Nanobody edits against a Verrucomicrobiota acetyltransferase

Target, an acetyltransferase from a Verrucomicrobiota bacterium (possibly a single domain): MLCPGISISVDITIGDFSMIGPNTTIGHDVSIGEWNTLCAQCDLTGHVVVGDSVFMGSRVSVIPSKKIGNKSIVGAGALVVSNVPEGCTVAGNPARVI

Starting nanobody (VHH): QVQLQESGGGLVQAGGSLRLSCAASGQFSSRLQGGWFRQAPGKEREFVALIVIVFDSTYYADSVQGRFTISRDNAETTVYLQMNSLKPEDTAVYYCAAKVILAGRLPTVDVYWGQGTQVTVSS

The two are predicted to dock like this:
Amino acid sequence: MLCPGISISVDITIGDFSMIGPNTTIGHDVSIGEWNTLCAQCDLTGHVVVGDSVFMGSRVSVIPSKKIGNKSIVGAGALVVSNVPEGCTVAGNPARVI
Amino acid sequence: QVQLQESGGGLVQAGGSLRLSCAASGQFSSRLQGGWFRQAPGKEREFVALIVIVFDSTYYADSVQGRFTISRDNAETTVYLQMNSLKPEDTAVYYCAAKVILAGRLPTVDVYWGQGTQVTVSS
Repeated sequence: MLCPGISISVDITIGDFSMIGPNTTIGHDVSIGEWNTLCAQCDLTGHVVVGDSVFMGSRVSVIPSKKIGNKSIVGAGALVVSNVPEGCTVAGNPARVI
Repeated sequence: QVQLQESGGGLVQAGGSLRLSCAASGQFSSRLQGGWFRQAPGKEREFVALIVIVFDSTYYADSVQGRFTISRDNAETTVYLQMNSLKPEDTAVYYCAAKVILAGRLPTVDVYWGQGTQVTVSS
């Protein structure tokens, strides 16, 4: 289920019941699991893997090839430069577990 | 823990209406999504309706579009399914689902399911 203004590249997978907010950019070979909520204006670059049941605030940027663990929370405006462990909350630029 | 309890099911004649409720209780800070699913005997569980609270938007399966309406109360503890113009094909056990942010020092996100409520539509 996708909102207006979303840009999607090639070889993308998005699981059921994942909600992607407007103006989010999804790079090539990105995999997004089920039941995710990605808010507006996020940037998921190439080969990013988003697990299941993730909440991602507005204006999050994820550098290539990083994995966002199941049930994690990524704070609005975060720049994710490292994998996010399952069940963790990360925030900031660069994002850190808080 | 979070618990979901469905109510409002029952027996109704074709063309009739029912309103299902799904009350959430437990240790959660916010509800992100609410949903209704159904399972008829011998079939897989199927999507019926979804409300995405953060986007204030609703989505429906094609088979129920225009007949069913999903809604929520202002406190976001209860999600409803208004079912109008019911057909025998709507007969199923209806389950609610909720995606929530769990309360606590290290909050996480999870999806919970109710126990189900039977809806039977006779011809």

The site lay in the target's loops. Nonpolar Met1, Phe17, Met19 and Trp35 met the nanobody's CDR2 and framework, while CDR3 ran from Trp35 past polar Thr37 and Ser53 to Lys71. Numbering is sequential along each chain, with no antibody scheme, and both chains have a Phe55. All structures and binding effects here were computed, and none was measured. Each design was built on and compared with the template, the best design up to that point.

The predicted change in binding for L50I with K99Y was a decrease. In the template, Leu50 of CDR2 touched target Met1, Met19 and Trp35, and Lys99 of CDR3 hydrogen-bonded to target Thr37 and the backbone of Trp35 and Val54. The design could not be placed reliably, so neither edit could be singled out.

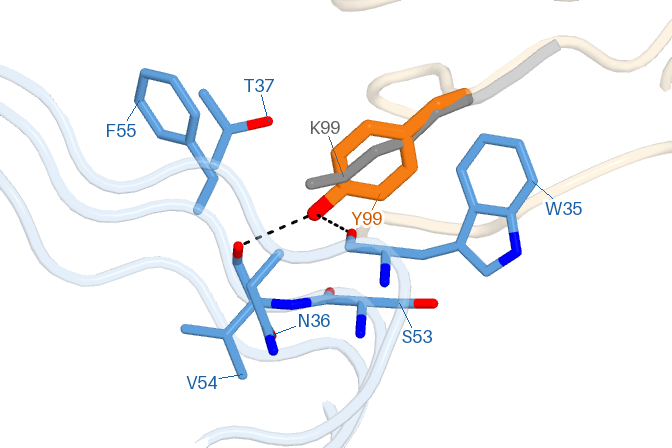
K99Y near target Trp35, Thr37 and Val54, with the old side chain gray, the new one orange and target residues blue. In every panel, a dashed line is a polar contact in that particular model; some don't hold up in repeat predictions, and the text doesn't count them.

V111I gave a nanobody predicted to bind about as tightly as the template. Both valine and isoleucine at this CDR3 position rested against target Trp35, so the extra carbon apparently added little. The edit was not kept.

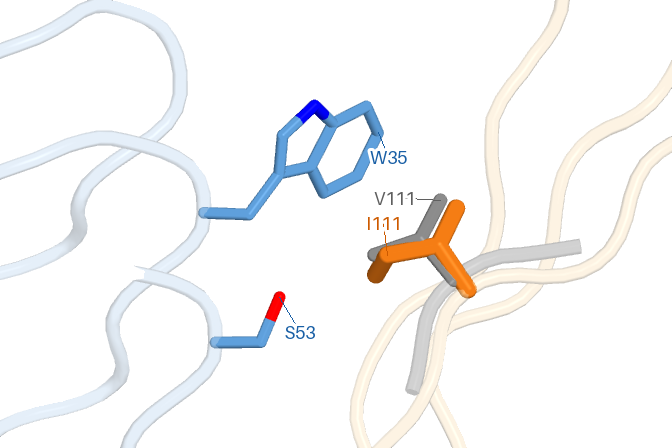
V111I beside target Trp35 and Ser53.

Carrying D110E, the modelled complex appeared about as stable as the template, which stayed in place. The longer CDR3 acid preserved the packing and salt bridge with target Lys71, although binder Lys99 lost its contacts with target Ser53 and Val54.

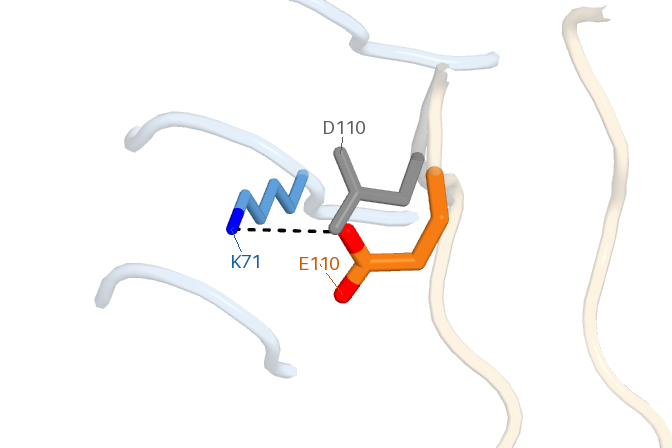
D110E beside target Lys71.

The prediction placed Q33F below the template. Gln33 of CDR1 had touched target Trp35 and hydrogen-bonded to Thr37. Phenylalanine's side chain cannot make that bond, a plausible cause, though the design had no dependable pose to inspect.

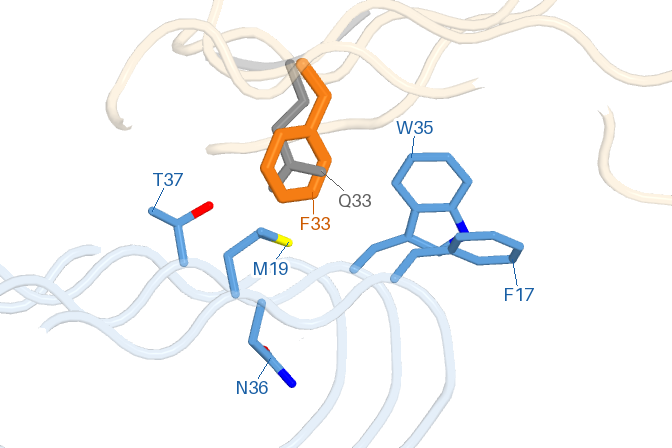
Q33F among target Phe17, Trp35 and Thr37.

For V109A, the computed change in binding was an increase, and this design became the template. Val109 of CDR3 had packed against target Ser53, Lys71 and Ile73. Alanine gave up that packing but kept the backbone-to-backbone hydrogen bond with Lys71, and the binder backbone at 109 and 110 gained bonds to Ser53. The smaller side chain probably let the loop settle closer.

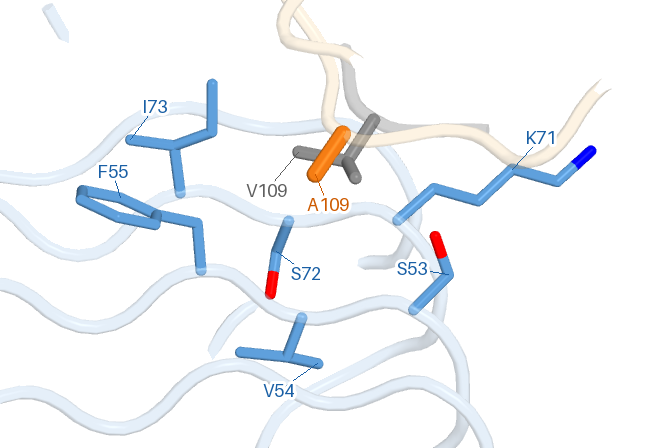
V109A with target Ser53, Lys71 and Ile73.

L50M with D110E produced a tighter predicted binder than the template, and both edits were carried forward. Leu50 had by then been touching target Met1 and Trp35, whereas Met50 reached Phe17, Met19 and Trp35. Glu110 kept the salt bridge to target Lys71 but lost the backbone bond to Ser53. Since D110E alone had been neutral, flexible methionine fitting the nonpolar patch was the likelier cause, though L50M was never tried alone.

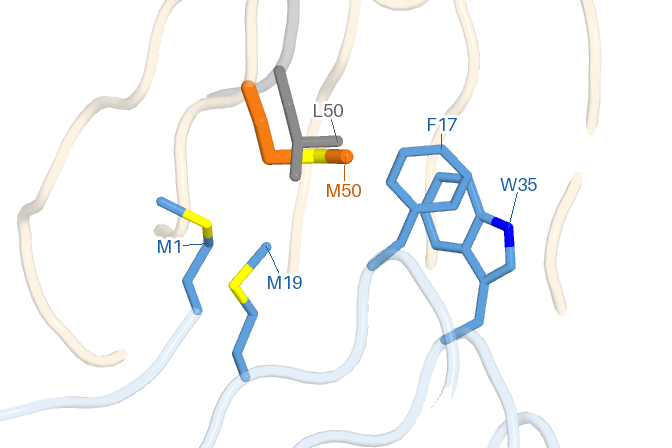
L50M among target Met1, Phe17, Met19 and Trp35.

With F55L in CDR2, the complex was predicted to be about as stable as the template, and the edit was set aside. The binder's phenylalanine had covered target Cys3, Met19, Ile20, Gly21 and Cys39, while leucine reached only Met19 and Gly21. Binder Tyr59 gained contact with Met19, and binder Pro107 lost its bond to target Thr89. A smaller nonpolar side chain seemed sufficient.

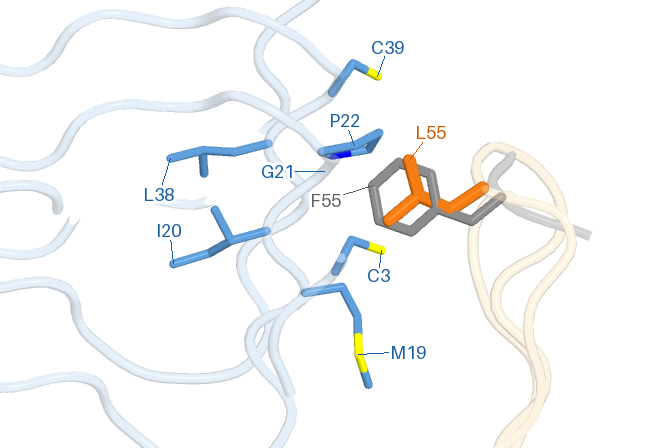
F55L near target Cys3, Met19, Gly21 and Cys39.

Y59N with K99R fell far below the template in predicted binding, and no reliable pose emerged. Tyr59 of CDR2 had leaned on target Met1, and Lys99 had bonded to target Trp35, Thr37 and Val54. Losing the ring, fitting arginine's broad tip into lysine's place, or both could have been responsible.

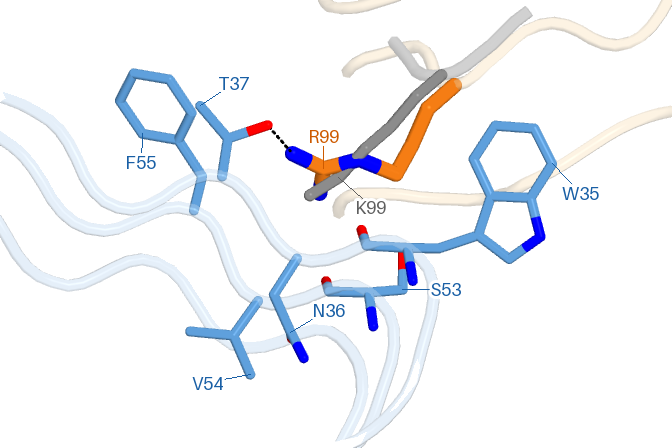
K99R near target Trp35, Thr37, Ser53 and Val54.

The predicted effect of L32Y was a large decrease in binding. Leu32 of CDR1 had touched target Phe55, and tyrosine added Thr37. However, binder Ala97 lost target Trp35, and binder Lys99 lost target Ser53 and Val54. The larger ring may have made its new contact at the cost of displacing CDR3.

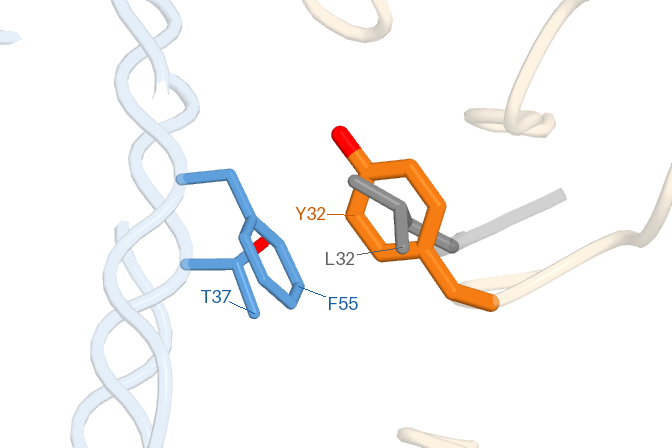
L32Y beside target Thr37 and Phe55.

K99H yielded a nanobody expected to bind more tightly than the template, which it replaced. Like lysine, histidine packed against target Trp35 and Ser53 and bonded to Thr37 and the Trp35 backbone. It traded the Val54 bond for bonds to the side chain and backbone of Ser53, and also touched Asn36. Binder Leu32 gained target Thr37, and binder Gln33 bonded to the Asn36 backbone. A compact ring that can donate and accept hydrogen bonds seemed to suit this polar spot better than the longer lysine, arginine or tyrosine.

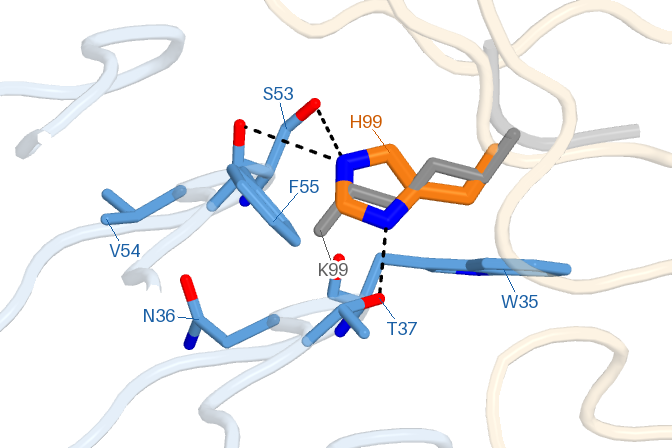
K99H among target Trp35, Asn36, Thr37 and Ser53.

Carrying I101F, the modelled complex appeared far less stable than the template. Ile101 of CDR3 had spanned target Phe55 and Ile73, but phenylalanine met only Ile73. Binder Glu110 lost its salt bridge, and binder Leu32 and Pro107 lost packing, suggesting that the ring disturbed its surroundings.

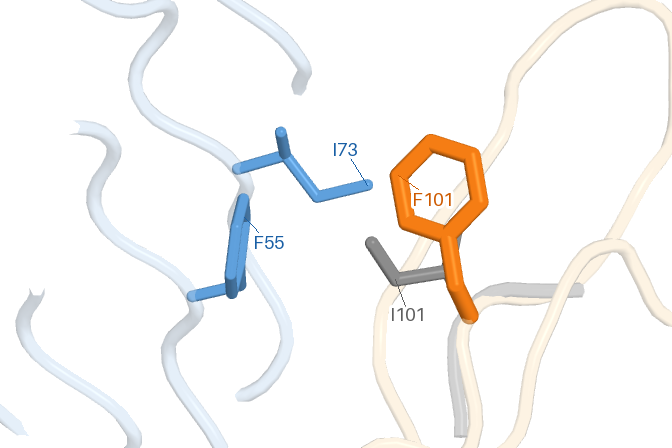
I101F beside target Phe55 and Ile73.

Computation put Q33W far below the template. Gln33 now touched target Met19 and bonded to Thr37 and the backbone of Phe17 and Asn36. The tryptophan design could not be positioned with confidence. As with phenylalanine, a bulky aromatic was presumably a poor substitute for the slim polar amide.

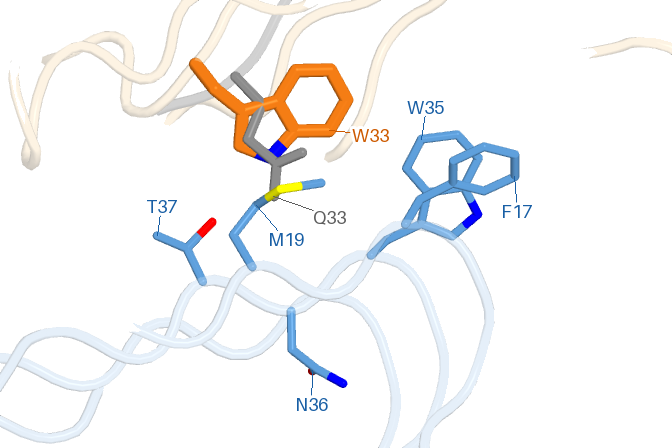
Q33W among target Phe17, Met19, Asn36 and Thr37.

For L32I with V52I, predicted binding decreased sharply. Position 32 still touched target Thr37 and Phe55, and position 52 in CDR2 still touched Met19. The losses lay elsewhere, as binder Gln33 and His99 both parted from target Asn36, and Gln33 also from Met19. Either change of shape may have shifted these polar residues.

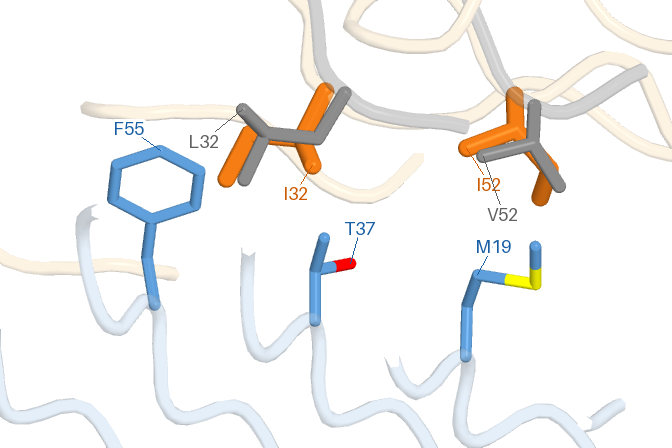
L32I and V52I with target Met19, Thr37 and Phe55.

F55N with Y59I made a far looser predicted binder than the template, with no trustworthy pose. The edits removed two CDR2 rings, one from the target patch around Met19 and one from Met1. Polar asparagine would plausibly cover that patch less well than leucine had, but the two effects could not be separated.

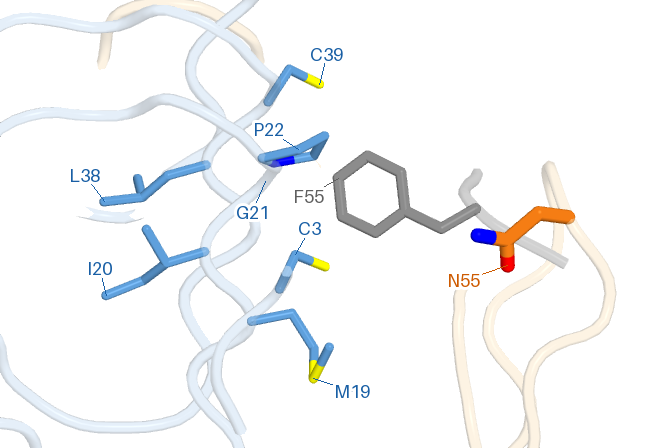
F55N laid onto the earlier design's pose, near target Cys3, Met19, Gly21 and Cys39.

With A97V and E110Q in CDR3, the computed complex looked much less stable than the template. Valine still touched target Trp35, and glutamine still touched Lys71, but without the salt bridge. Binder Met50 also lost target Phe17, and binder His99 its bond to the target's Ser53 backbone. Either the missing charge or the added bulk could have mattered.

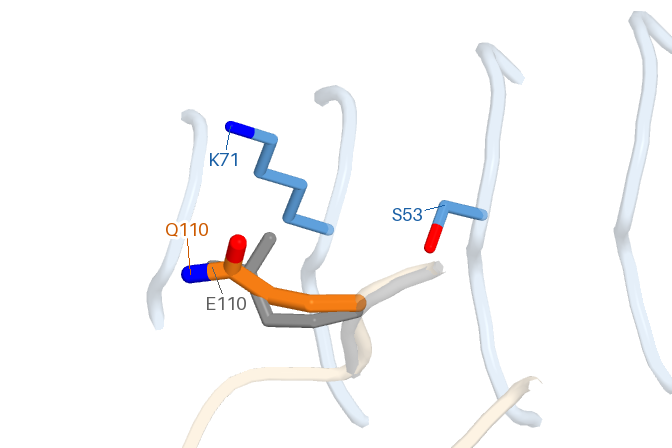
E110Q beside target Ser53 and Lys71.

Y59G ranked far below the template in predicted binding. Glycine only grazed target Met1, where tyrosine had packed. Binder Met50 and Trp113 also lost target Trp35, and binder Gln33 lost target Met19. The ring may have helped seat the whole binding face, and glycine may also have loosened the backbone.

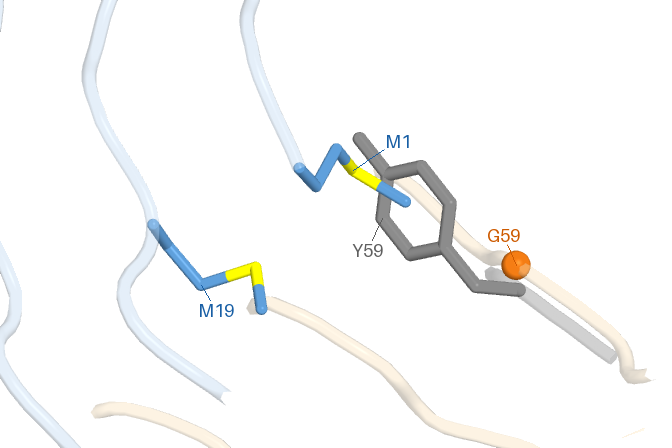
Y59G near target Met1 and Met19.

The predicted change in binding for V52A was essentially none, and the template was retained. Alanine still touched target Met19. Binder Met50 and Phe55 gained target Met1 and Pro22 respectively, perhaps offsetting binder Pro107 and Trp113 losing target Thr89 and Trp35.

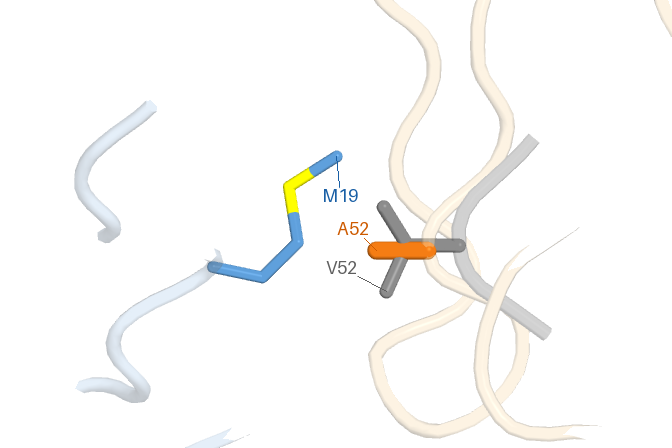
V52A beside target Met19.

The best design overall carried L50M, K99H, V109A and D110E. It was predicted to bind far better than the starting nanobody, and its interface was modelled with confidence.

Final nanobody: QVQLQESGGGLVQAGGSLRLSCAASGQFSSRLQGGWFRQAPGKEREFVAMIVIVFDSTYYADSVQGRFTISRDNAETTVYLQMNSLKPEDTAVYYCAAHVILAGRLPTAEVYWGQGTQVTVSS

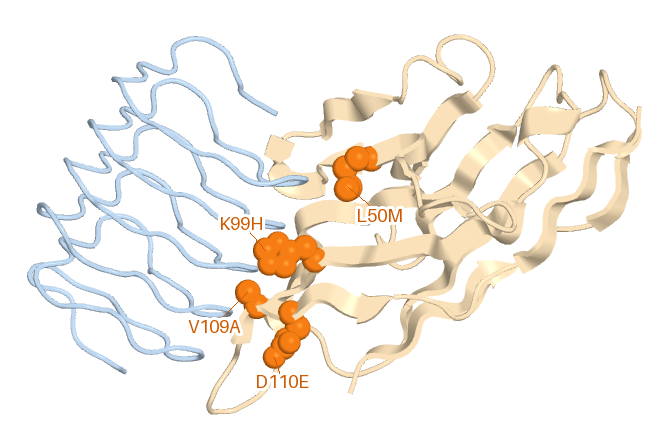
The whole final complex, with the target pale blue, the binder pale orange and side chains that differ from the start as orange spheres.

The predictions favored nonpolar cover over target Met1, Phe17, Met19 and Trp35. That cover came from the unedited framework residues Phe37, Phe47 and Trp113, together with methionine at binder position 50, tyrosine at 59 and phenylalanine or leucine at 55. Position 52 accepted valine or alanine, and 111 valine or isoleucine. Around target Asn36, Thr37 and Ser53, they favored hydrogen bonds from binder Gln33 and His99, with a small residue at 109 and an acid at 110 facing target Lys71. Binder Leu32 and Ile101, both against target Phe55, were best left unchanged.

The predictions argued against aromatic rings at binder positions 32, 33 and 101, and against glycine at 59. Tyrosine or arginine at 99, asparagine at 55 and an uncharged residue at 110 also looked unfavorable, though each was seen only alongside a second edit.